The starting design is a 79-residue minibinder whose two helices lie across the strands of its target, the UPF0145 protein MA03_03915.

Starting design: SFEEFVNETFEIYFKSYESRVRAQFKEMVKVWKKENNTDSPELVKKDYERLDKFLKIMRKRIFKKHLKNMEKLKKMMNQ

Target: MSSDRQVIIVTTPGIPGYRVLRVLGLVTGISVRTRGALGRFAAELEAVVGGRGESYIGELRRAREEAVQDLVREALKLGANAVIGVDFETSEILEGFIVVTATGTAVLVEPEDKA

Predicted starting complex, target first:
Amino acid sequence: MSSDRQVIIVTTPGIPGYRVLRVLGLVTGISVRTRGALGRFAAELEAVVGGRGESYIGELRRAREEAVQDLVREALKLGANAVIGVDFETSEILEGFIVVTATGTAVLVEPEDKA
Amino acid sequence: SFEEFVNETFEIYFKSYESRVRAQFKEMVKVWKKENNTDSPELVKKDYERLDKFLKIMRKRIFKKHLKNMEKLKKMMNQ
């Protein structure tokens, strides 16, 4: 039923309450999206109110979510239970394509004993 | 060695990153062509040239992030 693995994702170099047992490697998550069939609309829609702004923001949100899910899949392949130092970068290759990259260090962590 | 580990992990996983970006980009171009009923070899060539430039930039950026993360982690692990 559940083979779900839980991977802790943090932007910080460590996770409070956990210690790192092993460093497994670099992992990345990726999402490549189009901005639409005609991809040219940011300048045309200077009219501030953004029906189109909602579409663009929604596409970005989905791209980030996909990049996170991809990052998790890559971490799980390495046997990681956490990814630390996660950072996101959004790039536009052409007017019609957006690439979101998540980058992090896959690690194996365990809860710290209390002193 | 620390530097060997950083370089080796980078080389392996950046290659994976590059391959996955190219694969997703190829799929998006294919979908775009179908939706727009167009086939322009010149536009496709320019798209791939810009993708190559993007990946060259990302190689440097991802290495820098990887090195910084590994340096911070080394300090934290007492090793």

Helix 1 runs from target V23 past I30 to T34 and F97. Helix 2 returns over target I93, E89 and D87 and ends near P13 and V20. All structures and effects on binding here are computational predictions, not experimental measurements. Each mutant changes the binder and is compared with the parent sequence, meaning the best design so far.

Problem: What does M28I do in helix 1?

Solution: It scores about level with the parent sequence and is set aside. Isoleucine keeps methionine's contacts with target V32, T34 and F97 and adds R33, so either hydrophobic shape seems to fit.

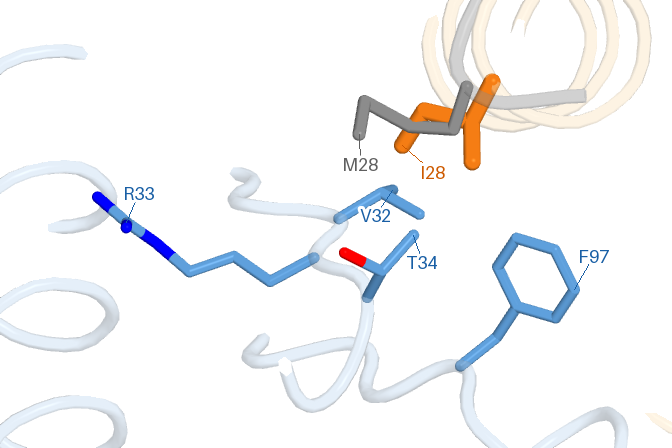
M28I beside target V32, R33, T34 and F97, with the old side chain gray, the new one orange and target residues blue. These views use one predicted model apiece and draw its polar contacts as dashes; the text goes by what most predictions agree on, which may be fewer bonds.

Problem: What happens when Y13F removes a hydroxyl from helix 1?

Solution: Computed binding goes down, so tyrosine stays. Tyrosine rests against target L26 and L78, whereas phenylalanine meets L26, V27 and T28. Binder R20 also loses a hydrogen bond to target T28. The ring may sit less comfortably in its new spot.

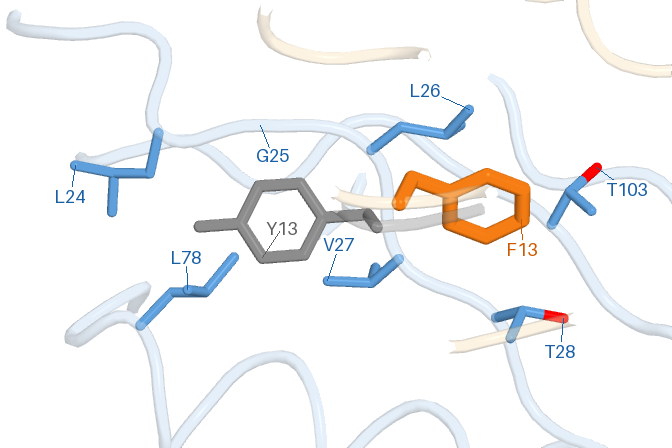
Y13F among target L26, V27, T28 and L78.

Problem: Does F10M, also in helix 1, make a difference?

Solution: Computed binding hardly moves. Both side chains only graze target L26, and the change is left out.

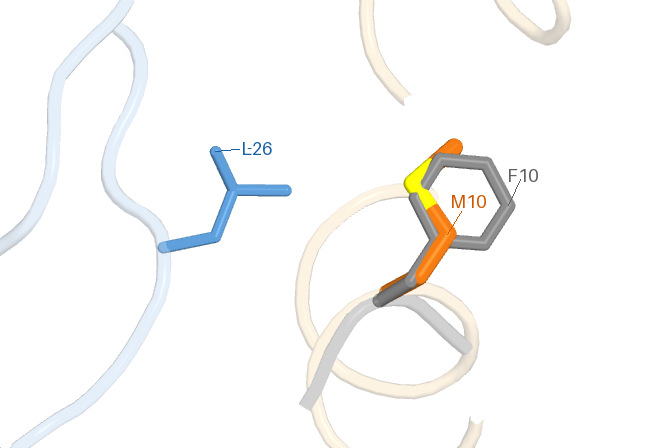
F10M next to target L26.

Problem: How does R50G, which removes a charged side chain from helix 2, fare?

Solution: It scores above the parent sequence and replaces it. Neither residue does more than brush target I93 and L94. The gains appear on helix 1, where binder Q24, V29 and V31 pick up contacts with target I30, F97 and T34, respectively. Losing the long arginine may let the binder settle closer.

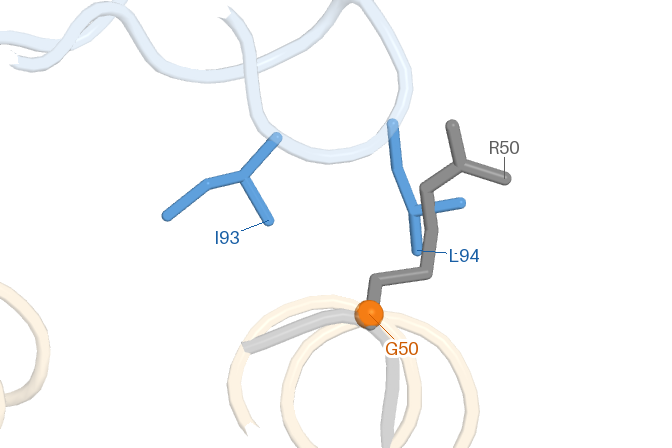
R50G near target I93 and L94.

Problem: What about S16L in helix 1?

Solution: The result is a near tie, and serine stays. Leucine gives up a faint contact with target E74, which now forms a salt bridge with binder R20. Meanwhile binder T9 leaves target G25, and R20 loses a hydrogen bond to target T28. These shifts may cancel.

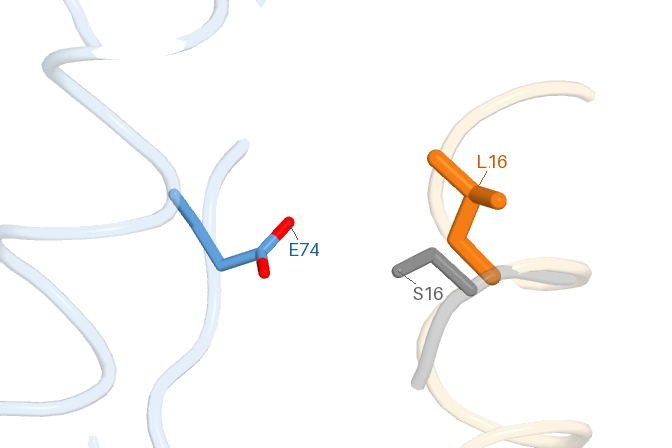
S16L near target E74.

Problem: What if Y13G removes that helix 1 side chain altogether?

Solution: The change is predicted to stabilize the complex and is carried forward. Tyrosine's contacts with target G25, L26 and L78 give way to a light touch on L26 and T28. Elsewhere, binder R20 gains a salt bridge to target E74, and binder I62 reaches target T103. Taken with Y13F, this suggests that a ring here hinders the fit of other residues, despite making contacts of its own.

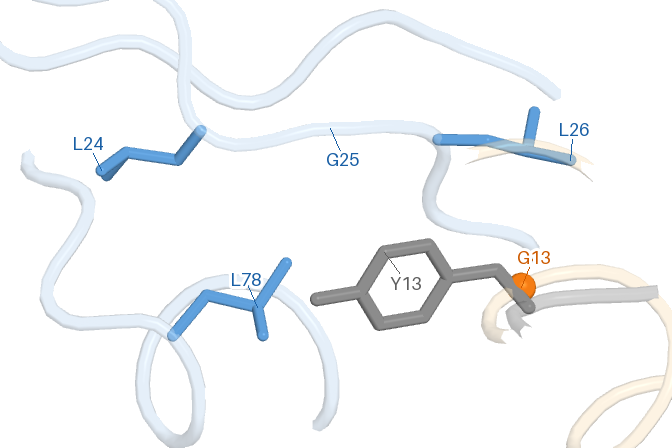
Y13G among target L24, G25, L26 and L78.

Problem: How does helix 2 respond to H66M?

Solution: The mutant scores below the parent sequence and is dropped. Both residues lie against target L26, but binder N69 loses its hydrogen bond to target T105. The flat histidine ring may fit better, though the contacts do not settle the cause.

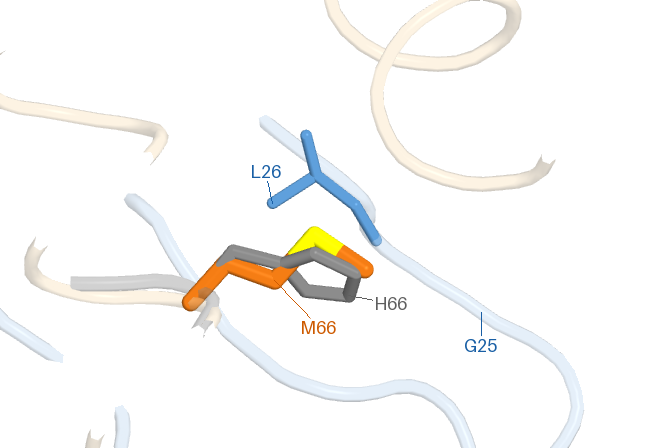
H66M beside target G25 and L26.

Problem: What follows when K65Y trades a charge for a ring in helix 2?

Solution: Predicted binding is about the same, and lysine remains. Tyrosine still touches target D87 but lacks lysine's salt bridges to D87 and E89. Such pairs often yield little net benefit, because the charges must shed water to meet.

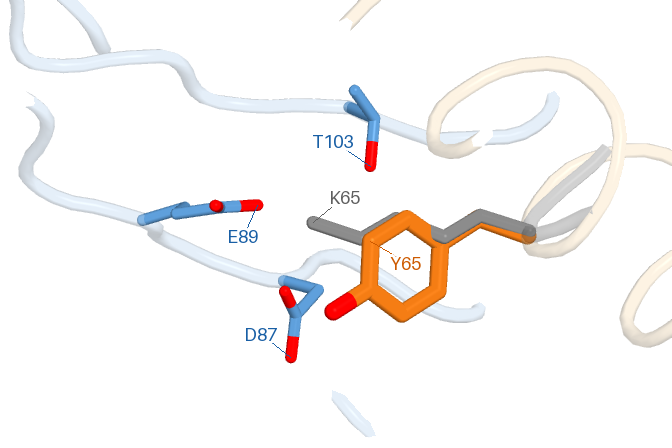
K65Y with target D87, E89 and T103.

Problem: Does F5M matter, near the start of helix 1?

Solution: It scores much like the parent sequence and is not kept. Methionine loses the ring's contact with target V23, which therefore seems dispensable.

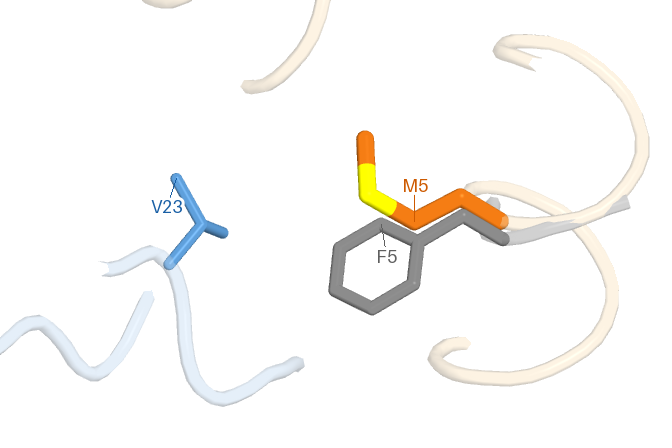
F5M near target V23.

Problem: What does K72W do late in helix 2?

Solution: Computed binding holds steady, so lysine stays. Tryptophan touches target G14 as well as P13, but binder M76 loses its hold on that proline, perhaps an even trade.

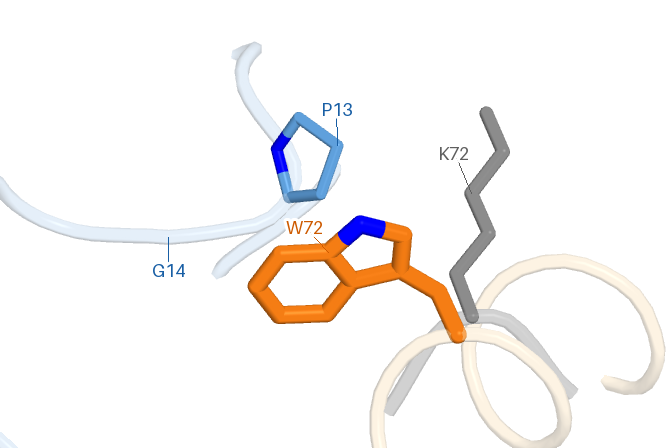
K72W beside target P13 and G14.

Problem: How does an aromatic ring, M28F, compare in helix 1?

Solution: It is predicted to leave the complex about as stable, and methionine is retained. The ring keeps target T34 and F97 while exchanging V32 for L94 and G96. Binder F25 shifts from target I93 to L94, binder Q24 loses its hydrogen bond to the backbone of target V32, and binder R20 loses its bridge to target E74. New packing may offset the polar losses.

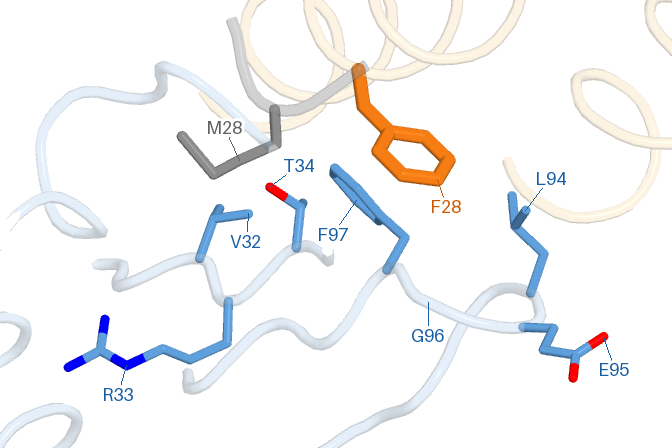
M28F among target V32, T34, L94, G96 and F97.

Problem: What comes of pairing R20S in helix 1 with M76Q in helix 2?

Solution: Together they roughly match the parent sequence, and neither is adopted. Serine still touches target I30 but lacks arginine's hydrogen bonds to T28 and salt bridges to D70 and E74. Glutamine keeps methionine's contact with target P13 and adds a hydrogen bond to its backbone. One change may compensate for the other, or both may matter little.

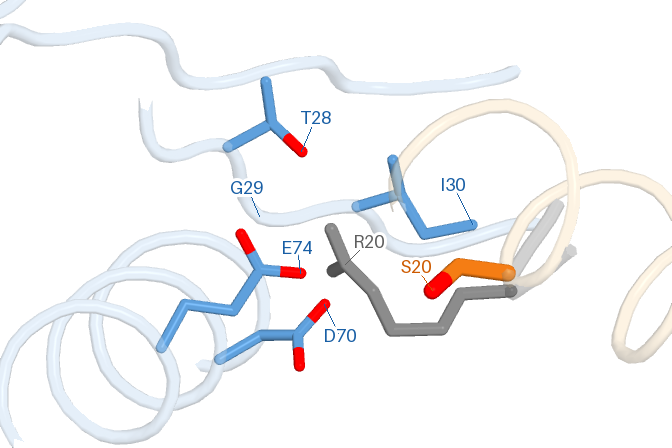
R20S with target T28, I30, D70 and E74.

Problem: What if N69S shortens a polar side chain in helix 2?

Solution: Little changes in computed binding, and asparagine stays. Serine preserves the hydrogen bond to target T105 but loses the one to the G85 backbone, apparently at little cost.

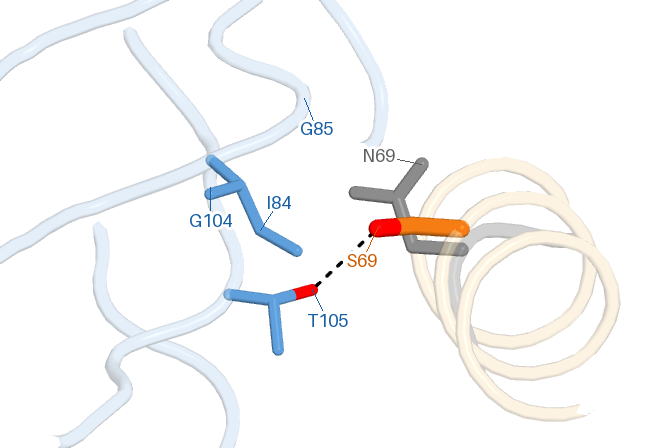
N69S among target I84, G85, G104 and T105.

Problem: How does K65R, another positive side chain in helix 2, perform?

Solution: It scores on a par with lysine and is passed over. The salt bridges to target D87 and E89 persist, while close contact moves from D87 to E89. Binder N69 loses its bond to target T105, so that loss alone is unlikely to explain H66M.

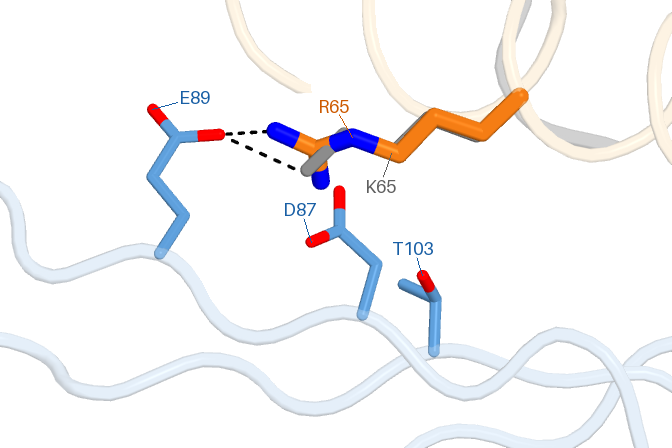
K65R with target D87, E89 and T103.

Problem: What do D47F and E71K do together in helix 2?

Solution: Computed binding goes up, and both join the parent sequence. Aspartate touches target F97, while phenylalanine reaches both L94 and F97. Binder E35 also gains contact with target T34. Position 71 has no lasting contact with the target before or after. A nonpolar ring plausibly suits the greasy patch better than an acid, but the charge reversal could act at a distance, so neither change can take the credit alone.

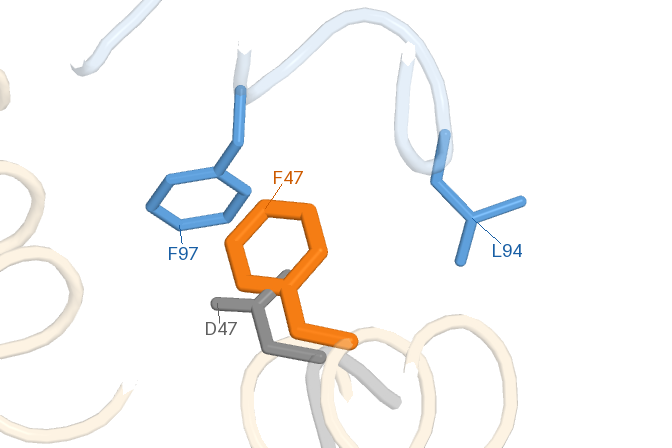
D47F beside target L94 and F97.

Problem: What happens with F47L at that same helix 2 position?

Solution: The two score about equally, and phenylalanine stays. Leucine keeps target F97 but loses L94, and binder N69 loses its bond to target T105. An aromatic ring does not appear essential here.

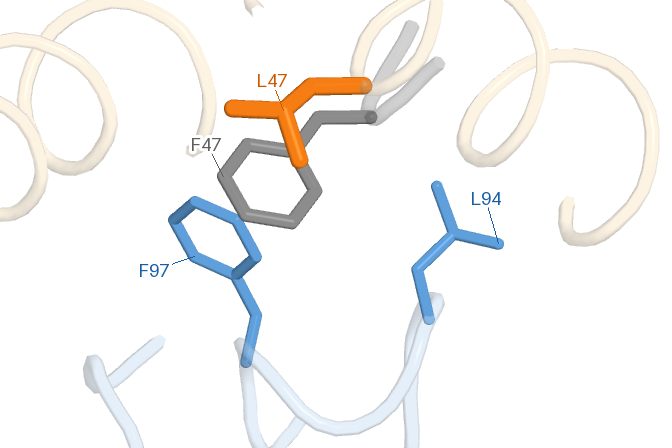
F47L beside target L94 and F97.

Problem: Does S40D, in the loop between the helices, have an effect?

Solution: Predicted binding is essentially unchanged, and the mutant is set aside. Neither residue engages the target steadily. Binder R61 loses close packing with target E89, for no evident reason.

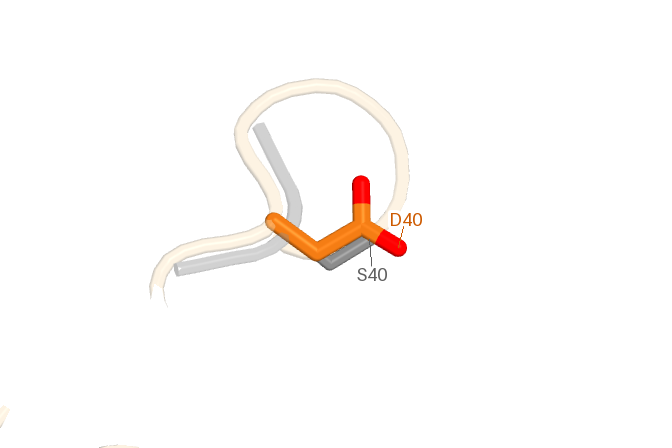
S40D, with no target residue near enough to show.

Problem: How does trimming a helix 2 lysine with K65S turn out?

Solution: It scores close to the parent sequence, which stands. Serine loses the salt bridges to target D87 and E89 and only skims T103, again suggesting that these charge pairs add little.

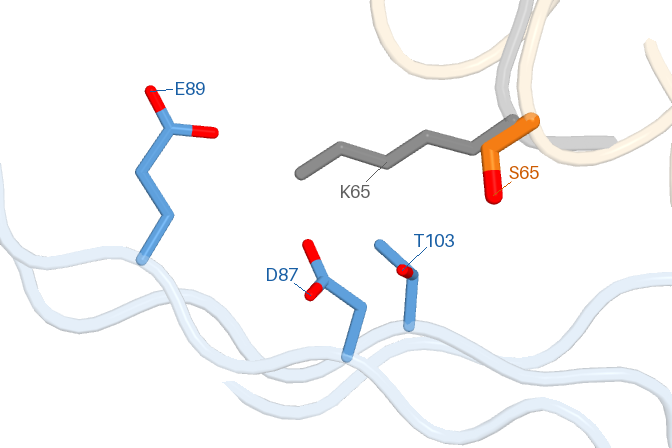
K65S with target D87, E89 and T103.

The best design overall carries Y13G, D47F, R50G and E71K, and its computed binding is far above that of the start.

Final design: SFEEFVNETFEIGFKSYESRVRAQFKEMVKVWKKENNTDSPELVKKFYEGLDKFLKIMRKRIFKKHLKNMKKLKKMMNQ

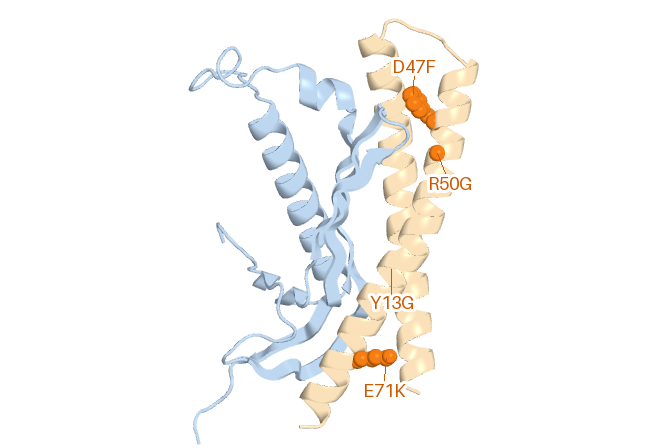
The final complex, with the target pale blue, the binder pale orange and side chains that differ from the start as orange spheres.

The predictions favor a binder that lays a hydrophobic face close against this target's strands. In the model, binder Y17 and V21 cover target I30, binder F25, M28 and F47 gather around target F97, and binder F54, M58, I62 and L73 continue the face along helix 2. Most of these are not varied, so their role is read from the structure. Position 28 accepts methionine, isoleucine or phenylalanine, and position 47 does well with phenylalanine or leucine, both tested alongside K71.

Binder R20, Q24, E35, R61, K65 and N69 supply hydrogen bonds and salt bridges, although position 65 needs no charge and position 69 accepts serine. The predictions favor keeping histidine over methionine at 66, and avoiding an aromatic ring at 13 or arginine at 50. Glycine is preferred at both of those sites despite its usual cost to a helix, probably because the room it leaves lets the rest of the binder meet the target more closely.